The target is the CRISPR-associated endoribonuclease Cas2 from a Saprospiraceae bacterium, possibly just one domain of it: MMNYFVSYDISSDRLRNRAAKTLLRLGCRRVQKSVFFAADYTPKELARLKDELHRLLYDHSEPTDSVLCIPVPRNHLPEVVWIGENEAYHQALQKEYSWLA

The starting binder is a nanobody: QVQLVESGGGSVQAGGSLRLSCAASGSTDRILAMGWFRQAPGKEREGVAALNVLSGKTYYANSVKGRFTVSLDNAKNTVYLQMNSLKPEDTALYYCAAAETRNFTVDSSEPFIYWGQGTQVTVSA

Predicted structure:
């Protein structure tokens, strides 16, 4: 299993909203406006996420639209640095640390 | 859309075993969870067992832990419920259900959008 930060840079408001809804349905938690956290994903779960996001962007995206999936091993999660004031996002990320410590 | 067809219900004496099957057909590629719910006469429907289709992780109601096992045969798109050490209180109409979300618990039917017609399980003393 592996954890991922999923970050998207999508021009269209409609496509951004659909991407967010897709990631939430796939079990990701929002940690920034355009960044989600996928906890304990198997290879099949990651493949599903990639497929659904690819289909979302297939015909309606701009050339500069992208999605980045950054792997984070469980033992590196405490090394993630949070800087900001959005309490809901901070708490969503902290849920991933607290049961690891 | 997705169709779910349950089978394997019936009558059994307490302490016996039954195996329920639920075959899924149609557009199943978006299904992320499958599970079993039950409803006894005069009671609300309750969750029994569920699994994450991709990871294979399973979840059980406390009342059935250690007695029931949920499993999936991906090749047949079929989920099973093996029910051992059956008790009269397990008597209910058992429903198969499926969800297109990873965000589910065994305690809630809300995420589950596809439902079978149910199969009766009767456990006599």
């Amino acid at each position: 299993m592996m954890n991922y930060f999923v970050s998207y840079d999508i021009s269209s408001d409609r496509l951004r909203n659909r991407a967010a809804k897709t990631l939430l349905r796939l079990g990701c938690r929002r940690v920034q406006k355009s960044v989600f956290f996928a906890a304990d994903y198997t290879p099949k779960e990651l493949a599903r996420l990639k497929d659904e996001l690819h289909r979302l962007l297939y015909d309606h995206s701009e050339p500069t639209d992208s999605v980045l999936c950054i792997p984070v091993p469980r033992n590196h999660l405490p090394e993630v640095v949070w800087i900001g004031e959005n309490e809901a996002y901070h708490q969503a990320l902290q849920k991933e640390y607290s049961w690891l410590a | 859309q997705v169709q779910l067809v349950e089978s394997g219900g019936g009558s059994v004496q307490a302490g016996g075993s039954l195996r329920l099957s639920c075959a899924a057909s149609g557009s199943t590629d978006r299904i992320l969870a499958m599970g079993w719910f039950r409803q006894a006469p005069g009671k609300e429907r309750e969750g029994v067992a569920a699994l994450n289709v991709l990871s294979g992780k399973t979840y059980y109601a406390n009342s059935v832990k250690g007695r029931f096992t949920v499993s999936l045969d991906n090749a047949k798109n079929t989920v099973y419920l093996q029910m051992n050490s059956l008790k009269p209180e397990d008597t209910a109409l058992y429903y198969c259900a499926a969800a297109e979300t990873r965000n589910f618990t065994v305690d809630s039917s809300e995420p589950f959008i596809y439902w079978g017609q149910g199969t009766q399980v009767t456990v006599s003393a």

The site combines helical target residues (R25, L26, K44, E45, R48, E52 and R55), the strand residue R29, and loop residues G27, A39, D40, Y41 and T42. Numbering runs sequentially along each chain and follows no antibody scheme. All structures and outcomes here are computed, not measured, and real binding may differ.

Each candidate is compared with the baseline, the best design so far. At first that is the starting nanobody, which has no reliable predicted position on the target.

The first candidate carries L54V and S55N in CDR2, and the prediction flags a loss of affinity. Valine shortens one side chain, while asparagine enlarges its polar neighbor. Neither design docks convincingly, so no contacts explain the difference, and the baseline stays.

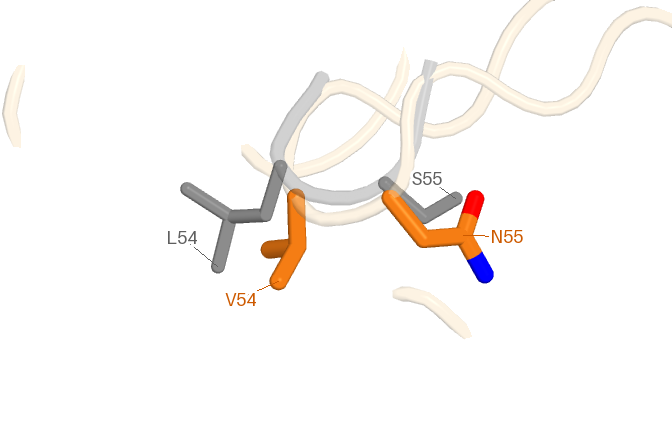
L54V and S55N, with the old binder laid onto the new pose, show old side chains in gray and new ones in orange; target residues, blue in these close-ups, are too distant to be drawn here. Dashes in these pictures mark polar contacts in a single prediction; the text counts only contacts that most of the models share.

With E100D and R102G in CDR3, the binder is predicted to hold the target less avidly. The pair shortens an acidic side chain and removes a long basic one. Again neither pose is trustworthy, and we cannot tell which mutation is responsible. Both are dropped.

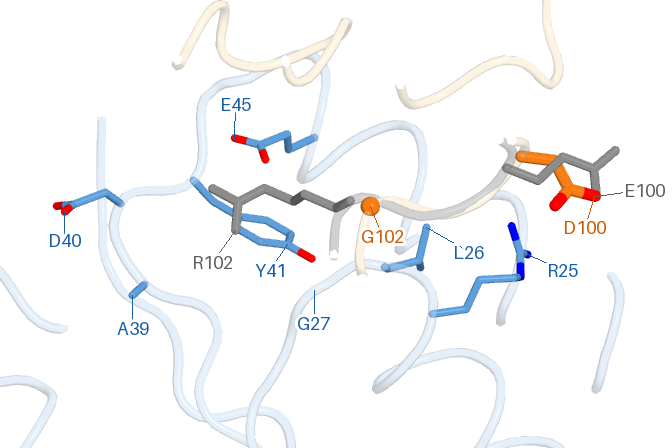
E100D and R102G are shown with target R25, L26, G27, A39, D40, Y41 and E45.

The computed binding call for S55G in CDR2 is a gain. The nanobody now takes up a credible pose, in which G55 only grazes target M1 and T42. Such light contact hardly explains the improvement. Glycine has no side chain and tolerates backbone angles that serine disfavors, so it may let the loop settle against the target. S55G enters the baseline.

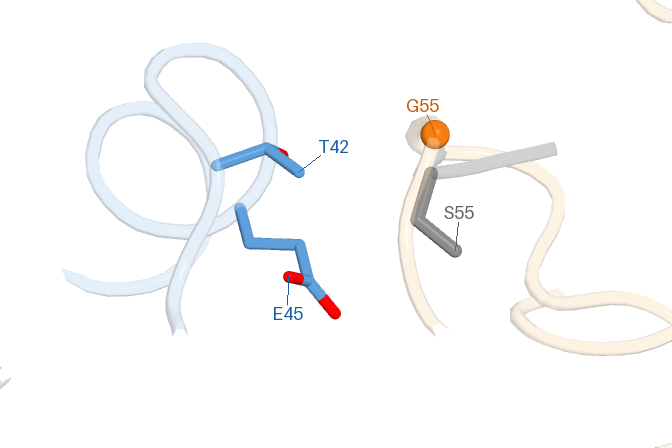
S55G is shown with target T42 and E45.

Next comes R30E in CDR1, and predicted binding worsens sharply. In the baseline, binder R30 lies close to target R25, two positive charges side by side. Reversing one looks attractive on paper, yet the variant cannot be placed with confidence. Arginines can pack against each other despite their charge, and the shorter glutamate may be a poor substitute in that role. R30 stays.

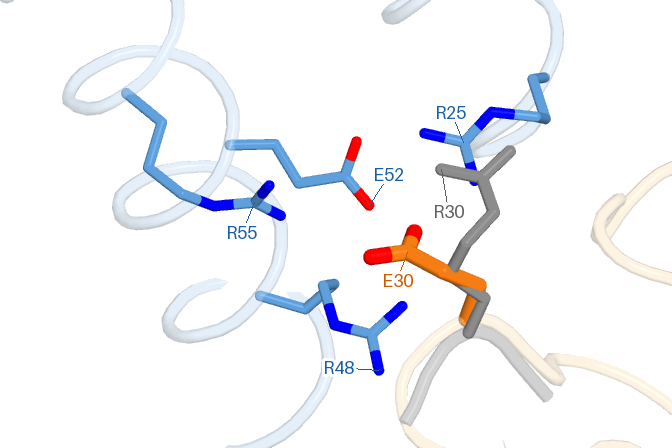
R30E is shown with target R25, R48, E52 and R55.

For R102I with N103I in CDR3, the predicted call is greatly reduced binding. Binder R102 makes a backbone-to-backbone hydrogen bond with target R25 and lies against L26, G27, Y41 and E45. It also hydrogen-bonds to the backbone of A39 and D40 and forms a salt bridge with E45. Binder N103 hydrogen-bonds to the backbone of target L24.

With the isoleucines, no dependable pose remains. Isoleucine has neither arginine's reach nor any side-chain hydrogen bonding, so the loss of R102 is the likelier cause, although this pair cannot prove it. Neither mutation is kept.

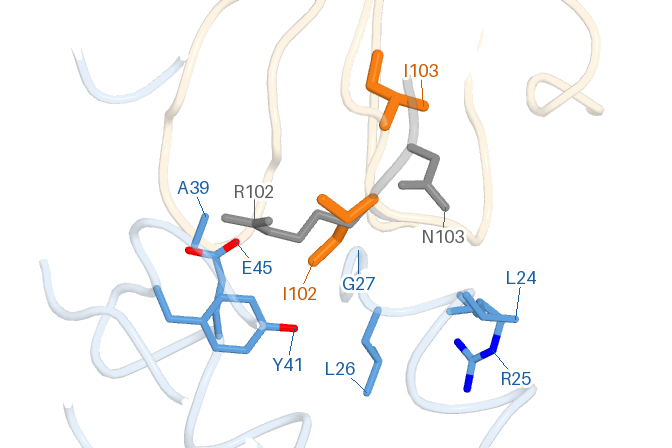
R102I and N103I are shown with target L24, R25, L26, G27, A39, Y41 and E45.

On T101A with N103D in CDR3, the prediction flags an affinity gain. Binder T101 and N103 give up hydrogen bonds to the backbone of target R25 and L24, respectively. In their place, A101 just brushes R25 and D103 just brushes G27. These contacts do not account for the gain, though an added negative charge may suit this arginine-rich patch. Both mutations join the baseline, with the credit undivided.

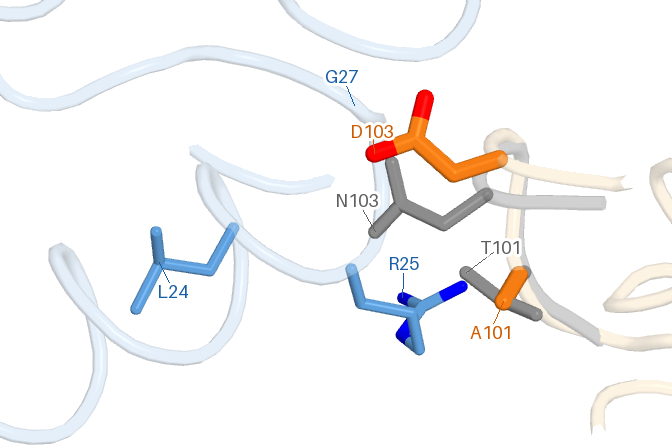
T101A and N103D are shown with target L24, R25 and G27.

With L54Y in CDR2, the binder is expected to grip the target far less avidly. Binder L54 hydrogen-bonds through its backbone to target T42 and nestles against K44, E45 and R48. Those residues are charged at their tips, but their hydrocarbon stems offer a surface for leucine. Tyrosine leaves the pose uncertain, perhaps because its rigid ring fits that surface poorly. Leucine stays.

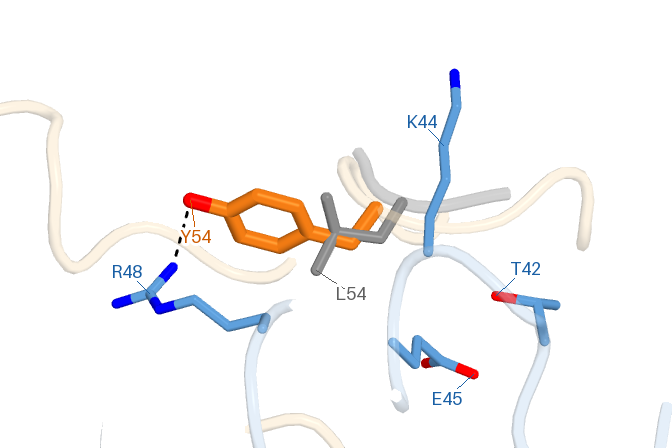
L54Y is shown with target T42, K44, E45 and R48.

The modelled binding call for L32N in CDR1 together with K57V in CDR2 is a large loss. Binder L32 rests against target L26 and R48, whereas K57 has no consistent contact, and the variant fails to dock reliably. Putting a polar amide into a nonpolar contact is a plausible cause, but K57V could also disturb its own loop. The baseline is unchanged.

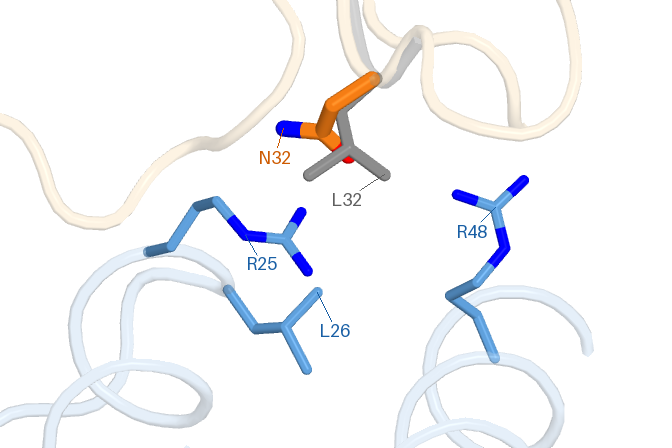
L32N is shown with target R25, L26 and R48, with the variant laid onto the earlier design's pose.

When the mutation is I31V in CDR1, predicted binding holds about level. Binder I31 only skims target R48, while V31 makes a backbone hydrogen bond to it, and binder D29 gains a salt bridge with target R55. Backbone bonds need no particular side chain, and isoleucine and valine may simply shape the loop alike. The added contacts bring no clear benefit, so I31 is retained.

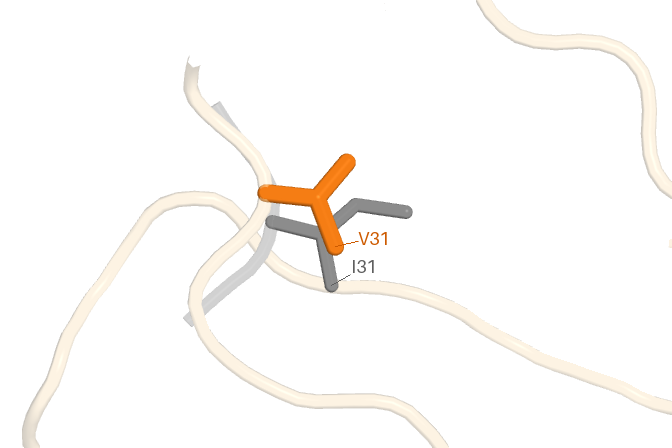
I31V is shown, with no target residue near enough to be drawn.

For L54W, the predicted call is much weaker binding. Leucine's backbone bond to target T42 and its packing against K44, E45 and R48 give way to an unreliable pose. Tryptophan offers more nonpolar surface, but that helps only where the shape fits. As with tyrosine, the ring appears unsuited to this spot, and the mutation is discarded.

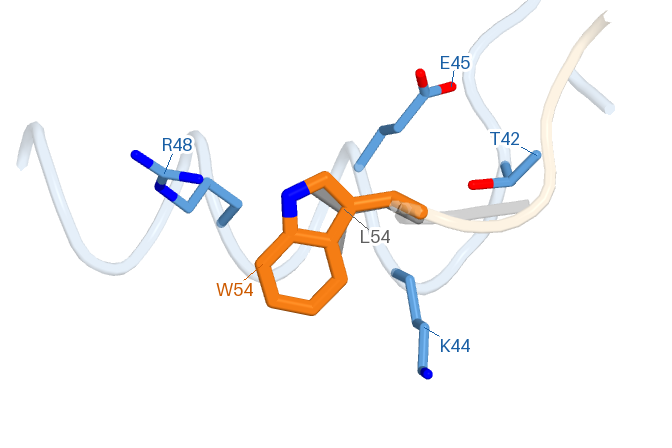
L54W is shown with target T42, K44, E45 and R48.

On D103N with I113V in CDR3, the prediction flags an affinity loss. Binder D103 has only a glancing contact with target G27, whereas N103 hydrogen-bonds to the G27 backbone and lies against G27 and Y97. Position 113 has no lasting contact in either form. The pose also shifts, bringing binder A50 and Y59 against target W99, and binder A61 against target L100.

New contacts, then, need not make a better design. Losing the negative charge at 103 may matter, but the second mutation and the shift prevent a clean attribution. Neither mutation is carried forward.

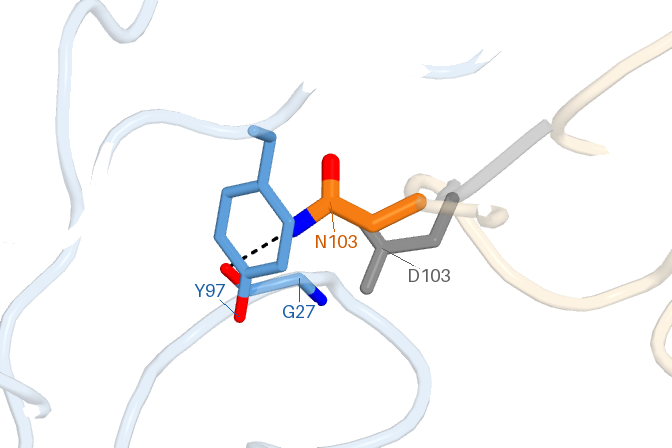
D103N is shown with target G27 and Y97.

With L54H, the binder is predicted to hold the target far less avidly. Once more, leucine's contacts with target T42, K44, E45 and R48 disappear along with any convincing pose. Histidine is smaller than tyrosine or tryptophan, so bulk alone is an incomplete explanation. All three are flat rings, which suggests a preference for leucine's branched aliphatic shape. L54 remains.

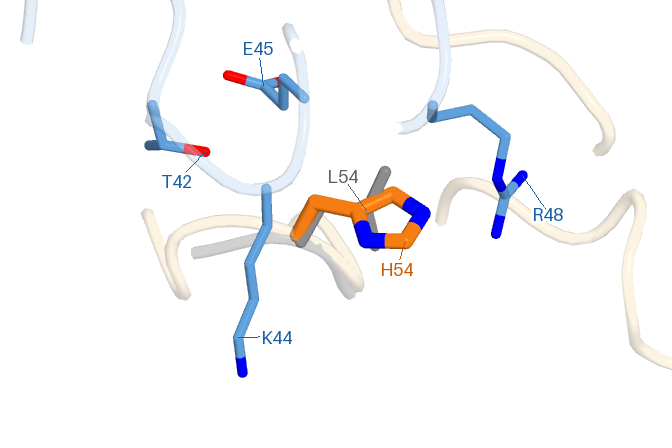
L54H is shown with target T42, K44, E45 and R48, with the variant laid onto the earlier design's pose.

The computed binding call for L32V in CDR1 is a large gain. Where leucine presses against target L26 and R48, valine touches them only lightly, and binder R30 now packs against target R25. A smaller side chain that is still nonpolar may let CDR1 seat itself better. That reading also fits the earlier candidate with polar asparagine here, and the new arginine contact fits the R30E result. L32V enters the baseline.

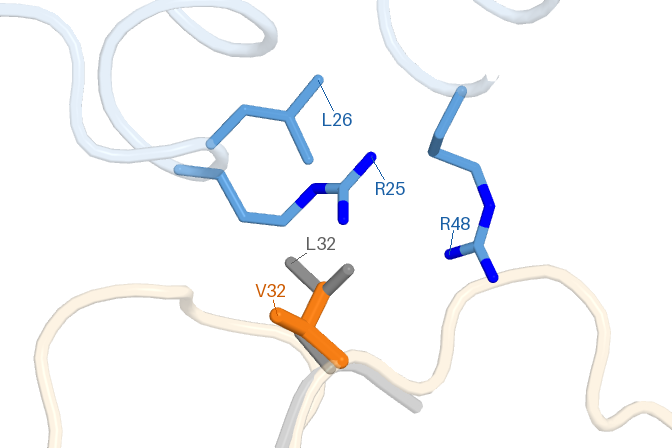
L32V is shown with target R25, L26 and R48.

Next is E100F in CDR3, and predicted binding worsens greatly. Binder E100 hydrogen-bonds through its backbone to target R25, and the phenylalanine variant has no secure pose. Phenylalanine has the same backbone atoms, so that bond does not explain the loss by itself. The ring may displace the loop, or the negative charge may be missed near the target's arginines. E100 is kept.

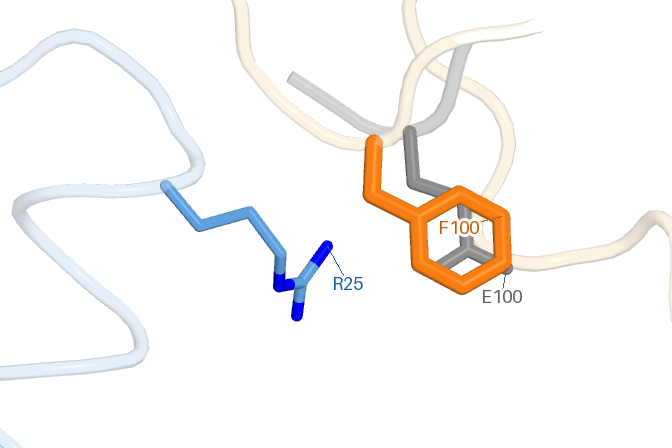
E100F is shown with target R25.

For D103A in CDR3, the predicted call is greatly reduced binding. In the current baseline, binder D103 forms a salt bridge with target R29. Alanine cannot make that bridge, and the docking becomes unreliable. This mutation is made alone, so it shows that the aspartate matters to the prediction, probably through its charge. That agrees with both candidates that exchanged asparagine and aspartate here, and D103 stays.

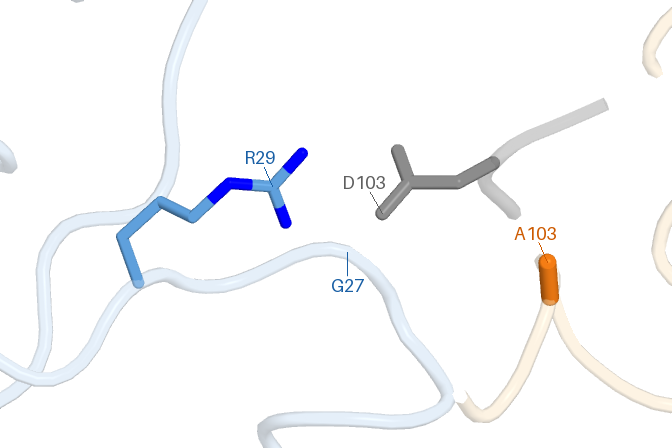
D103A is shown with target G27 and R29, with the variant laid onto the earlier design's pose.

On L54W, the prediction flags a large affinity loss. This repeats an earlier mutation on a baseline that now includes V32. Binder L54 still bonds to target T42 and sits against K44, E45 and R48, and tryptophan again leaves no credible pose. The change in CDR1 has apparently not made this spot more accommodating, so the baseline stands.

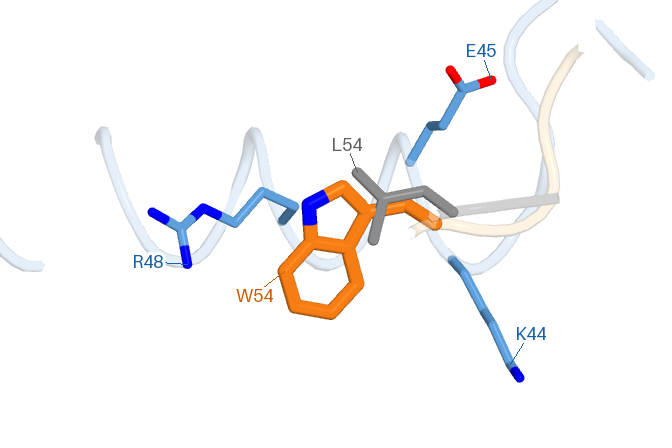
L54W is shown with target K44, E45 and R48.

The best design overall carries L32V, S55G, T101A and N103D: QVQLVESGGGSVQAGGSLRLSCAASGSTDRIVAMGWFRQAPGKEREGVAALNVLGGKTYYANSVKGRFTVSLDNAKNTVYLQMNSLKPEDTALYYCAAAEARDFTVDSSEPFIYWGQGTQVTVSA

It is predicted to bind far better than the starting nanobody, although confidence in its interface is only moderate.

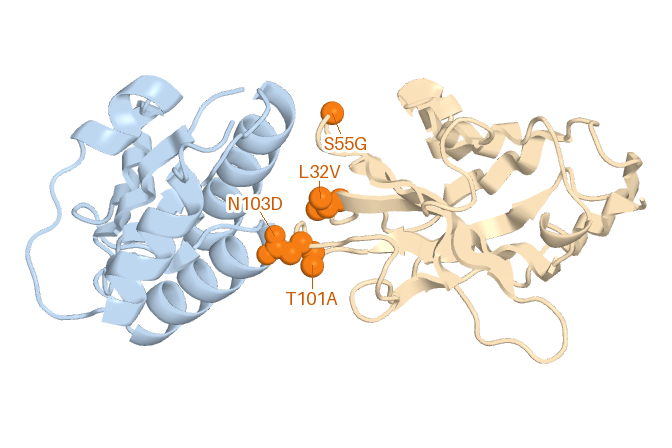
The whole final complex has the target in pale blue, the binder in pale orange, and the side chains that differ from the start as orange spheres.

What does this target want from a binder? In CDR3, the predictions favor arginine at 102, which lies along target R25 to G27, reaches the A39 to Y41 loop and pairs with E45. They favor aspartate at 103 opposite target R29, and glutamate at 100, whose backbone bonds to R25. Alanine is acceptable at 101, though it was never tested alone.

In CDR2, they favor leucine at 54 against target K44, E45 and R48, with glycine beside it at 55. Binder N52 adds a hydrogen bond to E45 but was not varied. In CDR1, they favor a small nonpolar valine at 32 and arginine at 30 against target R25. Isoleucine and valine serve about equally at 31. The backbones of binder D29 and I31 bond to target R48, and D29, also never varied, pairs with R55.

The predictions argue against rings at 54, phenylalanine at 100, charge reversal at 30 and removal of the acid at 103. On the weaker evidence of paired mutations, they also discourage replacing R102 or making position 32 polar. Throughout, they favor side chains of suitable shape and well-placed charge over added bulk or extra contacts.